The target was an antibiotic biosynthesis monooxygenase from Pseudomonadota.

Target sequence: MGALASMGATPRSATGWGKTMIVVQGWVHVHEGDREKLREAARVLVEETRKERGNLAYAFAEDFNDPGLFHIVERWADEEAVAAHMLSPAIAAFLPQLSALREVRLRIARYDTPEERVLMEL

Starting nanobody, numbered sequentially along the chain: DVQLQESGGGSVQAGGSLTLSCTASGLVSRLFAEGWYRQAPGKERELIATIYSDGYKFYKDSVQGRFIITRDNTGDNTKSTVTLQMNRLKPEDTAVYYCNTRTEDSSTLTWGQGTRVTVSS

In silico complex, binder last:
């Protein structure tokens, strides 16, 4: 049972549940020498993904203490947006670039939440 | 390039069933989602069903409970067949149906000709 199976645990997609905000969190690790290539590919992916219907946030962030580790944070308004993103041109362009890098490891997980609760805002 | 072949469309009376198939040949990544879109006359193309790499499925409300998406991959990642079993069809399901399937060597998303489904009352 992988991370996408967790995303699919909702018993009813749109009839018995109100839509939940979907948070995706993960990481990708590549060989340190391929950081710039991943940075460039990720920048394009992020730019295009932020234009998609239902994307509320999308970012890759480099870990300061582990060269080659990039954290991934996404927020989506609904299931349809996530489903369309997984089939998007931006993802299609990104994945071959990622697969060409050395020592790729990754884990992406989805969390369904009932609502955002802001803890601090300045 | 990737070859996409949609098939299974046709004409059927309301209440009937059809099975659509989409075969992609080439290297097929198991990390991608695969799905079906449709476009009715005068309307925008809409995503109606998706199957994720781990087998989780999404359905648009208008088809939930009537349509079933499934995927059958070979063990060598050279072919992917995605089917859409459409049951209890309604005249409003009349549309051209398109699939979207990913392979490792595709850097762009392309749409095929689709397969036409006509549901008569």
């Amino acid at each position: 049972m992988g991370a996408l199976a967790s995303m699919g645990a909702t018993p009813r997609s749109a009839t018995g549940w109100g839509k939940t905000m979907i948070v995706v969190q993960g990481w990708v690790h590549v060989h340190e020498g391929d950081r710039e290539k991943l940075r460039e590919a990720a920048r394009v992916l992020v730019e295009e993904t932020r234009k998609e219907r239902g994307n509320l946030a999308y970012a890759f962030a480099e870990d300061f203490n582990d060269p080659g580790l990039f954290h991934i944070v996404e927020r989506w308004a609904d299931e349809e947006a996530v489903a369309a993103h997984m089939l998007s041109p931006a993802i299609a362009a990104f994945l071959p670039q990622l697969s060409a890098l050395r020592e790729v490891r990754l884990r992406i997980a989805r969390y369904d939440t009932p609502e955002e609760r802001v803890l601090m805002e300045l | 390039d990737v070859q996409l072949q949609e098939s299974g469309g046709g004409s059927v009376q309301a209440g009937g069933s059809l099975t659509l198939s989409c075969t992609a040949s080439g290297l097929v990544s198991r990390l991608f989602a695969e799905g079906w879109y449709r476009q009715a006359p005068g309307k925008e193309r809409e995503l109606i069903a998706t199957i994720y790499s781990d087998g989780y499925k999404f359905y648009k409300d208008s088809v939930q409970g009537r349509f079933i998406i499934t995927r059958d991959n070979t063990g060598d990642n050279t072919k992917s067949t995605v089917t859409l079993q459409m049951n209890r069809l309604k005249p409003e399901d009349t549309a051209v149906y398109y699939c979207n399937t990913r392979t490792e060597d595709s850097s762009t998303l392309t749409w095929g000709q689709g397969t036409r489904v006509t549901v008569s009352s």

All structures and binding effects were computed from modelled interfaces rather than measured.

## Mutant 1: positions 32 and 50

The binder mutations p.Phe32Met and p.Thr50Asn replaced a CDR1 ring lying against target Leu95 and a CDR2 threonine touching target Ala83. The pair tended to worsen predicted binding, so the starting design remained the running best. The mutant could not be placed reliably on the target, and neither mutation could be blamed individually.

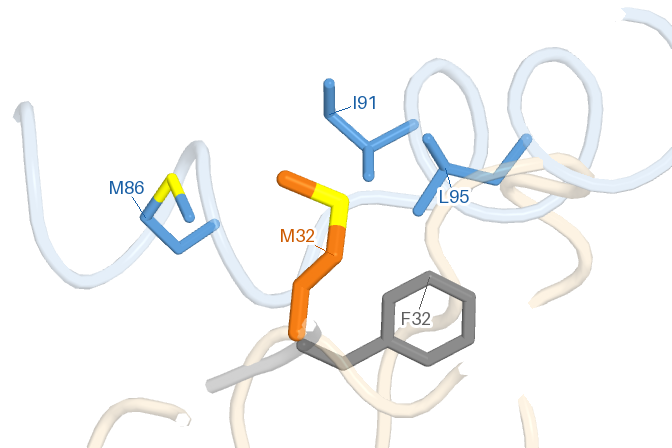
Binder p.Phe32Met is overlaid on the earlier pose, with the old side chain gray, the new one orange, and target Met86, Ile91 and Leu95 blue. Only one of the repeated predictions is pictured each time, with dashes for its possible hydrogen bonds; the description keeps to bonds found in a majority of the models.

## Mutant 2: position 52

In CDR2, p.Tyr52Phe changed a tyrosine that touched target Val82, Ala83 and Met86 and hydrogen-bonded to Glu79 and the Ala83 backbone. The predicted effect on binding was about neutral, and the mutation was not kept. Phenylalanine still met target Ala83 and Met86, suggesting that the hydroxyl's hydrogen bonds added little.

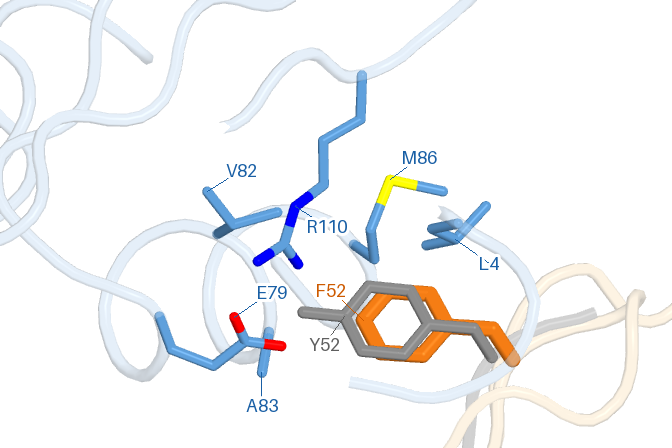
Binder p.Tyr52Phe is shown with target Glu79, Val82, Ala83 and Met86.

## Mutant 3: positions 32 and 50

Here p.Phe32Met came with p.Thr50Leu, again altering the contacts with target Leu95 and Ala83. This mutant was predicted to be less able to bind and was dropped. Its placement was uncertain, so no contacts explained the loss.

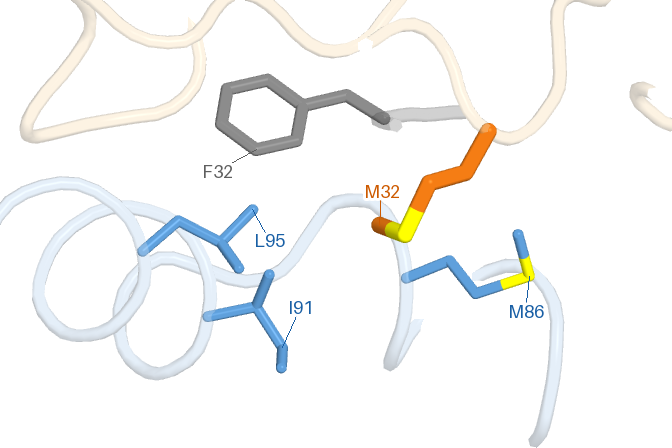
Binder p.Phe32Met is shown with target Met86, Ile91 and Leu95.

## Mutant 4: position 54

The CDR2 mutation p.Asp54Asn neutralized an aspartate that had no consistent target contact. With this change, the binder was expected to bind less strongly, so aspartate stayed. No dependable complex emerged to show why.

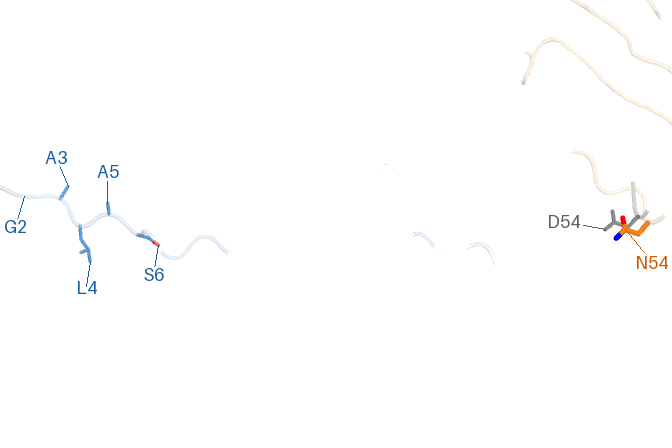
Binder p.Asp54Asn is shown with target Gly2 through Ser6.

## Mutant 5: position 31

In CDR1, p.Leu31Arg put a positive charge in place of a leucine that grazed target Met86. The computed effect on binding was negative, and leucine was retained. The binding geometry was unresolved, leaving the cause open.

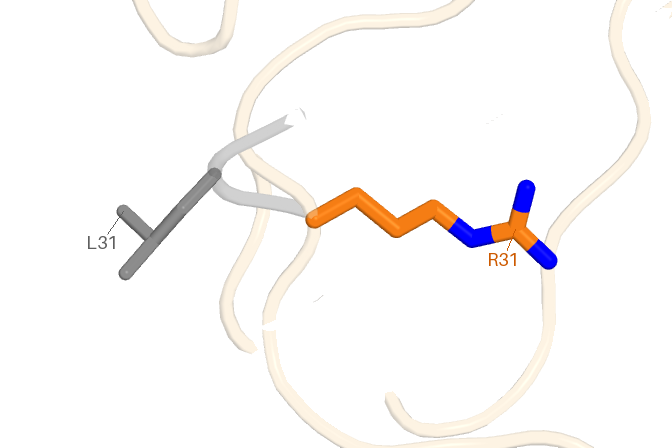
Binder p.Leu31Arg is shown with no target residue near enough to draw.

## Mutant 6: positions 52 and 53

The mutation p.Tyr52Leu removed the ring beside target Glu79, Val82, Ala83 and Met86, while p.Ser53His enlarged a neighbor without a lasting target contact. Together they tended to weaken modelled binding and were discarded. No trustworthy pose was found. Since phenylalanine had been tolerated, losing the ring may have mattered, though histidine could also have been responsible.

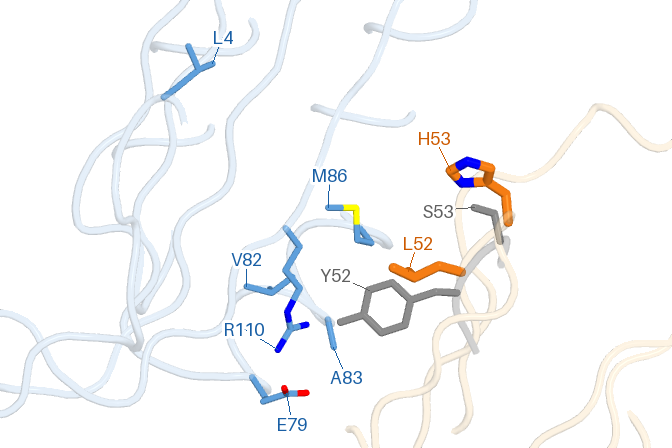
Binder p.Tyr52Leu and p.Ser53His are shown with target Glu79, Val82, Ala83 and Met86.

## Mutant 7: positions 52 and 58

Next, p.Tyr52Asn replaced the same tyrosine, and p.Phe58Val removed a ring resting on target Glu79, Glu80 and Ala83. The predicted effect was detrimental, and neither was kept. New contacts could not be assigned, but the smaller side chains plausibly covered less of the target helix.

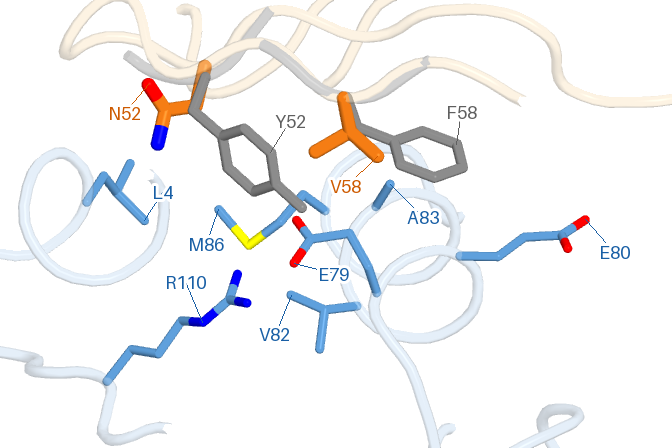
Binder p.Tyr52Asn and p.Phe58Val are overlaid on the earlier pose with target Glu79, Glu80, Ala83 and Met86.

## Mutant 8: position 50

Alone, p.Thr50Gln lengthened the side chain touching target Ala83. The mutant was predicted to be a poorer binder, so threonine stayed. Its pose was unreliable, but this result, with the paired asparagine and leucine mutations, hinted at limited room.

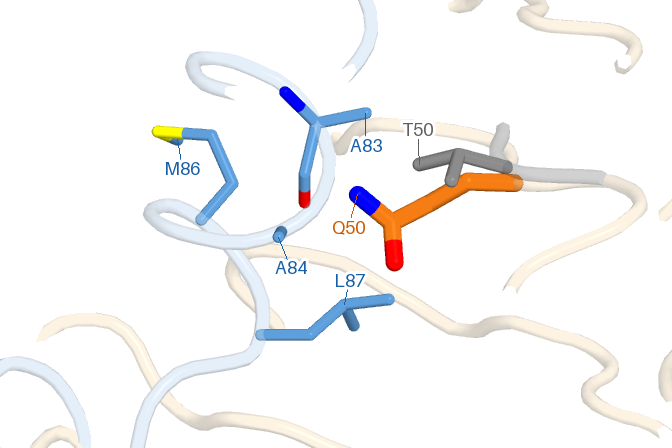
Binder p.Thr50Gln is overlaid on the earlier pose with target Ala83, Ala84, Met86 and Leu87.

## Mutant 9: position 109

In CDR3, p.Leu109Val shortened a side chain that leaned on target Pro89. So changed, the binder was expected to hold the target less strongly, and the running best stood. No clear pose resulted, although valine's branching near the backbone may have suited the site poorly.

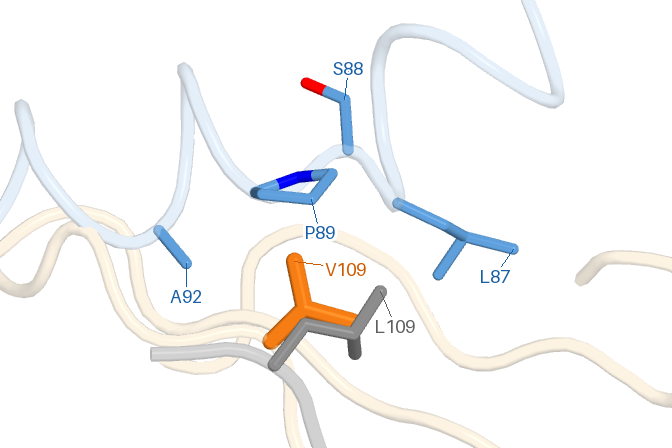
Binder p.Leu109Val is overlaid on the earlier pose with target Pro89 and Ala92.

## Mutant 10: position 104

The CDR3 mutation p.Glu104Phe replaced a glutamate that only brushed target Pro96. The predicted effect on binding was strongly positive, and this mutant became the running best. Phenylalanine reached target Leu98, Ser99 and Leu106. Its ring probably buried a largely nonpolar patch for which a charged carboxylate was a poor partner.

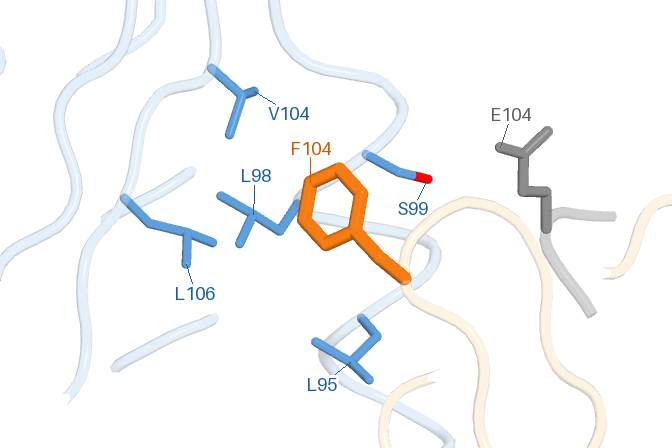
Binder p.Glu104Phe is shown with target Leu95, Leu98, Ser99 and Leu106, with the old binder overlaid on the new pose.

## Mutant 11: position 102

On that background, p.Arg102Val removed an arginine that hydrogen-bonded to the backbone of target Leu87 and Ser88 and lay against Leu87 and Ala92. The mutation greatly improved predicted binding and was carried forward.

Valine kept the packing with target Leu87 and Ala92. Meanwhile, binder Phe104 traded its packing against target Leu98 and Ser99 for contact with Leu95 and a backbone hydrogen bond to Ser99. A compact nonpolar residue probably fitted this surface without the cost of stripping water from a charge, and may have let the loop settle differently.

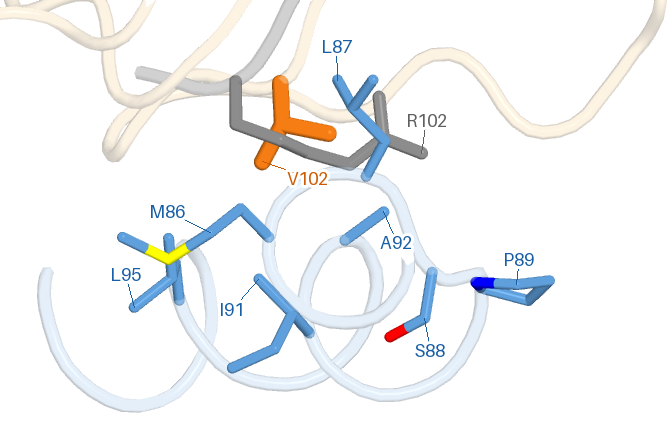
Binder p.Arg102Val is shown with target Leu87, Ser88, Ala92 and Leu95.

## Mutant 12: positions 107 and 109

The pair p.Ser107Gly and p.Leu109Pro replaced a serine against target Ala92 and a leucine that by now only skimmed target Pro89 and Ala92. The computed effect was favorable, and both joined the running best.

Binder Gly107 made a main-chain hydrogen bond with the backbone of target Ala93, while binder Pro109 nestled against target Pro89 and Ala92. Glycine may have allowed a closer approach as proline stiffened the loop, but their contributions were not separated.

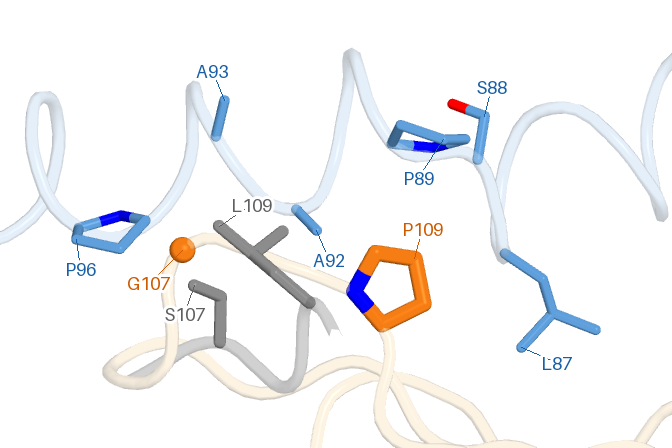
Binder p.Ser107Gly and p.Leu109Pro are shown with target Pro89, Ala92 and Ala93.

## Mutant 13: positions 56 and 109

Here p.Tyr56Glu replaced a tyrosine that touched and hydrogen-bonded to target Glu79, while p.Pro109Thr removed the proline against target Pro89 and Ala92. The mutant was predicted to be less able to bind and was set aside.

Binder Glu56 found no stable partner, and Thr109 scarcely reached target Ala92. Binder Tyr52 regained contacts with target Glu79 and Ala83, but binder Arg30 lost its hydrogen bond to target Ser99. Repulsion between glutamates, looser CDR3 packing, or both could have explained the result.

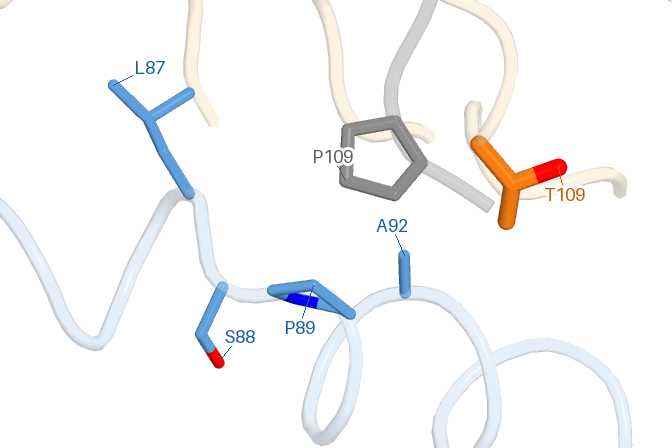
Binder p.Pro109Thr is shown with target Pro89 and Ala92.

## Mutant 14: position 52

The mutation p.Tyr52Phe recurred, now with the tyrosine contacting only target Met86. With it, the binder was expected to bind about as strongly, and tyrosine stayed. Phenylalanine met target Ala83 and Met86, again suggesting a dispensable hydroxyl.

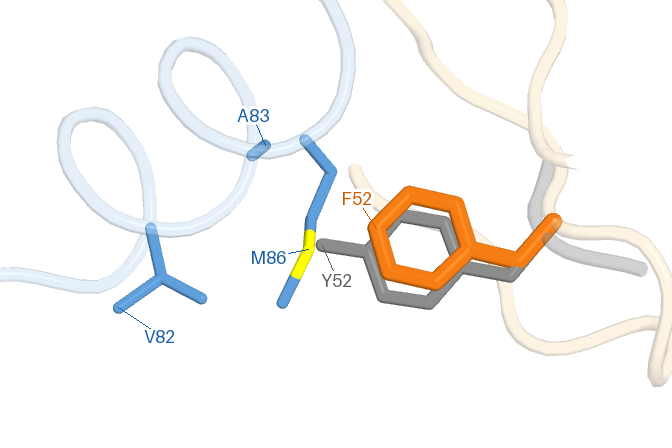
Binder p.Tyr52Phe is shown with target Val82, Ala83 and Met86.

## Mutant 15: positions 35 and 50

Together, p.Gly35Leu and p.Thr50Leu enlarged a glycine in faint contact with target Leu87 and a threonine now resting against it. The modelled effect on binding was negative, and both were rejected.

The binder shifted, bringing its Leu35 to target Ala83 and its Leu50 to target Glu79. Despite gains around target Glu79 and Glu80, binder Phe32 left target Ile91 and Leu95, and binder Arg30 lost its bond to target Ser99. The added bulk probably crowded the space for target Leu87.

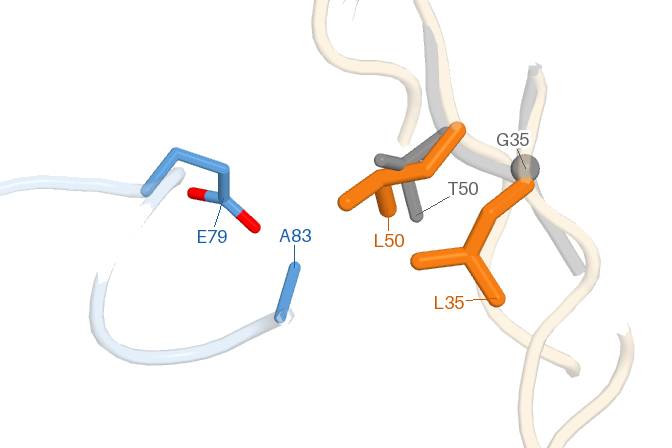
Binder p.Gly35Leu and p.Thr50Leu are shown with target Glu79 and Ala83, with the old binder overlaid on the new pose.

## Mutant 16: position 33

In CDR1, p.Ala33Leu enlarged another residue lying against target Leu87. It sharply worsened predicted binding and was not kept.

The pose moved, and the new leucine met target Met86 instead. Binder Tyr52 and Phe104 gained contacts, but binder Arg30, Phe32 and Leu47 lost theirs with target Ser99, Ile91 and Ala83, respectively. Alanine's small size seemed important for seating target Leu87.

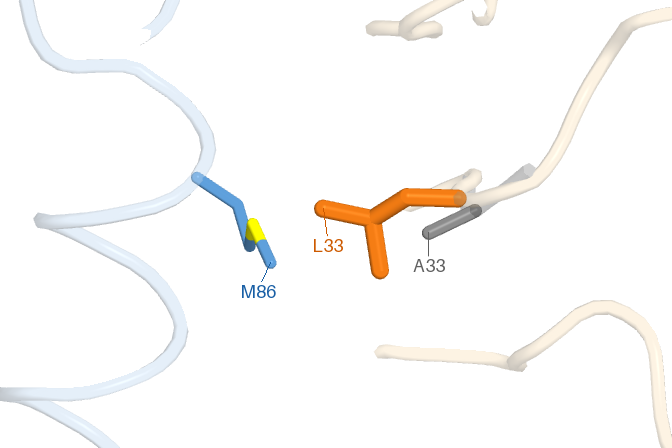
Binder p.Ala33Leu is shown with target Met86, with the old binder overlaid on the new pose.

## Mutant 17: position 108

In CDR3, p.Thr108Val swapped a hydroxyl for a methyl on a residue that lightly touched target Ala92. The mutant was predicted to bind less well, so threonine remained. Valine settled against target Pro89 and Ala92, but binder Pro109 lost contact with target Pro89, and binder Arg30 lost its bond to target Ser99. The new packing apparently displaced more useful interactions.

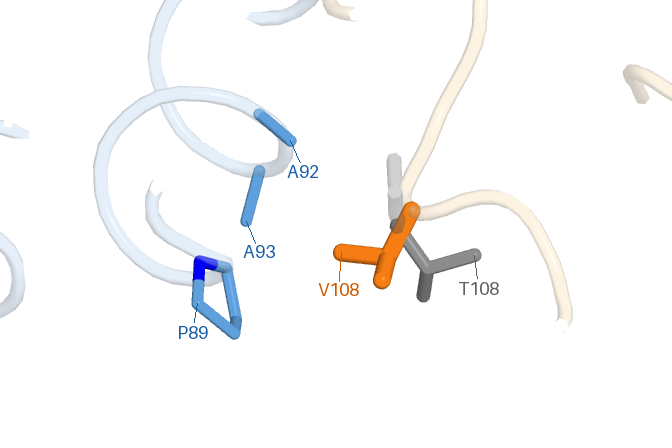
Binder p.Thr108Val is shown with target Pro89, Ala92 and Ala93.

## What the predictions favored

The overall best was mutant 12, which carried p.Arg102Val, p.Glu104Phe, p.Ser107Gly and p.Leu109Pro and was predicted to bind far better than the starting design.

Final sequence: DVQLQESGGGSVQAGGSLTLSCTASGLVSRLFAEGWYRQAPGKERELIATIYSDGYKFYKDSVQGRFIITRDNTGDNTKSTVTLQMNRLKPEDTAVYYCNTVTFDSGTPTWGQGTRVTVSS

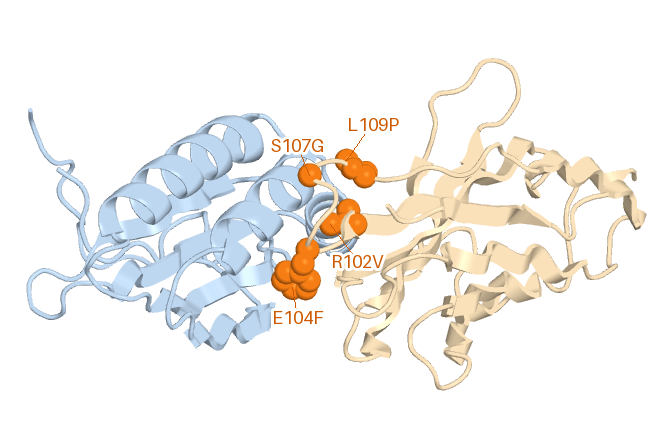
The final complex shows the target in pale blue and the binder in pale orange, with mutated side chains as orange spheres.

The predictions favored a more nonpolar CDR3. The largest gains came from compact binder Val102 against target Leu87 and Ala92, and aromatic binder Phe104, which ended against target Leu95. Binder Gly107 and Pro109 helped as a pair, offering a backbone hydrogen bond to target Ala93 and a rigid ring against Pro89 and Ala92.

Around target Leu87, the favored binder kept Ala33 and Thr50 small beside Tyr37. Binder aromatics covered the neighboring surface: Phe32 on target Met86, Ile91 and Leu95, tyrosine or phenylalanine at position 52 on target Met86, and Tyr56 and Phe58 around target Glu79. Binder Leu47 covered target Ala83 and Ala84, binder Lys60 formed a salt bridge with target Glu80, and binder Arg30 hydrogen-bonded to target Ser99.

The predictions disfavored bulk at binder positions 33 and 50, valine at 108 or 109 and, for unclear reasons, p.Leu31Arg and p.Asp54Asn. They also argued against enlarging binder Gly35 or removing the rings at 32, 52, 56 and 58, although that evidence came only from paired mutations.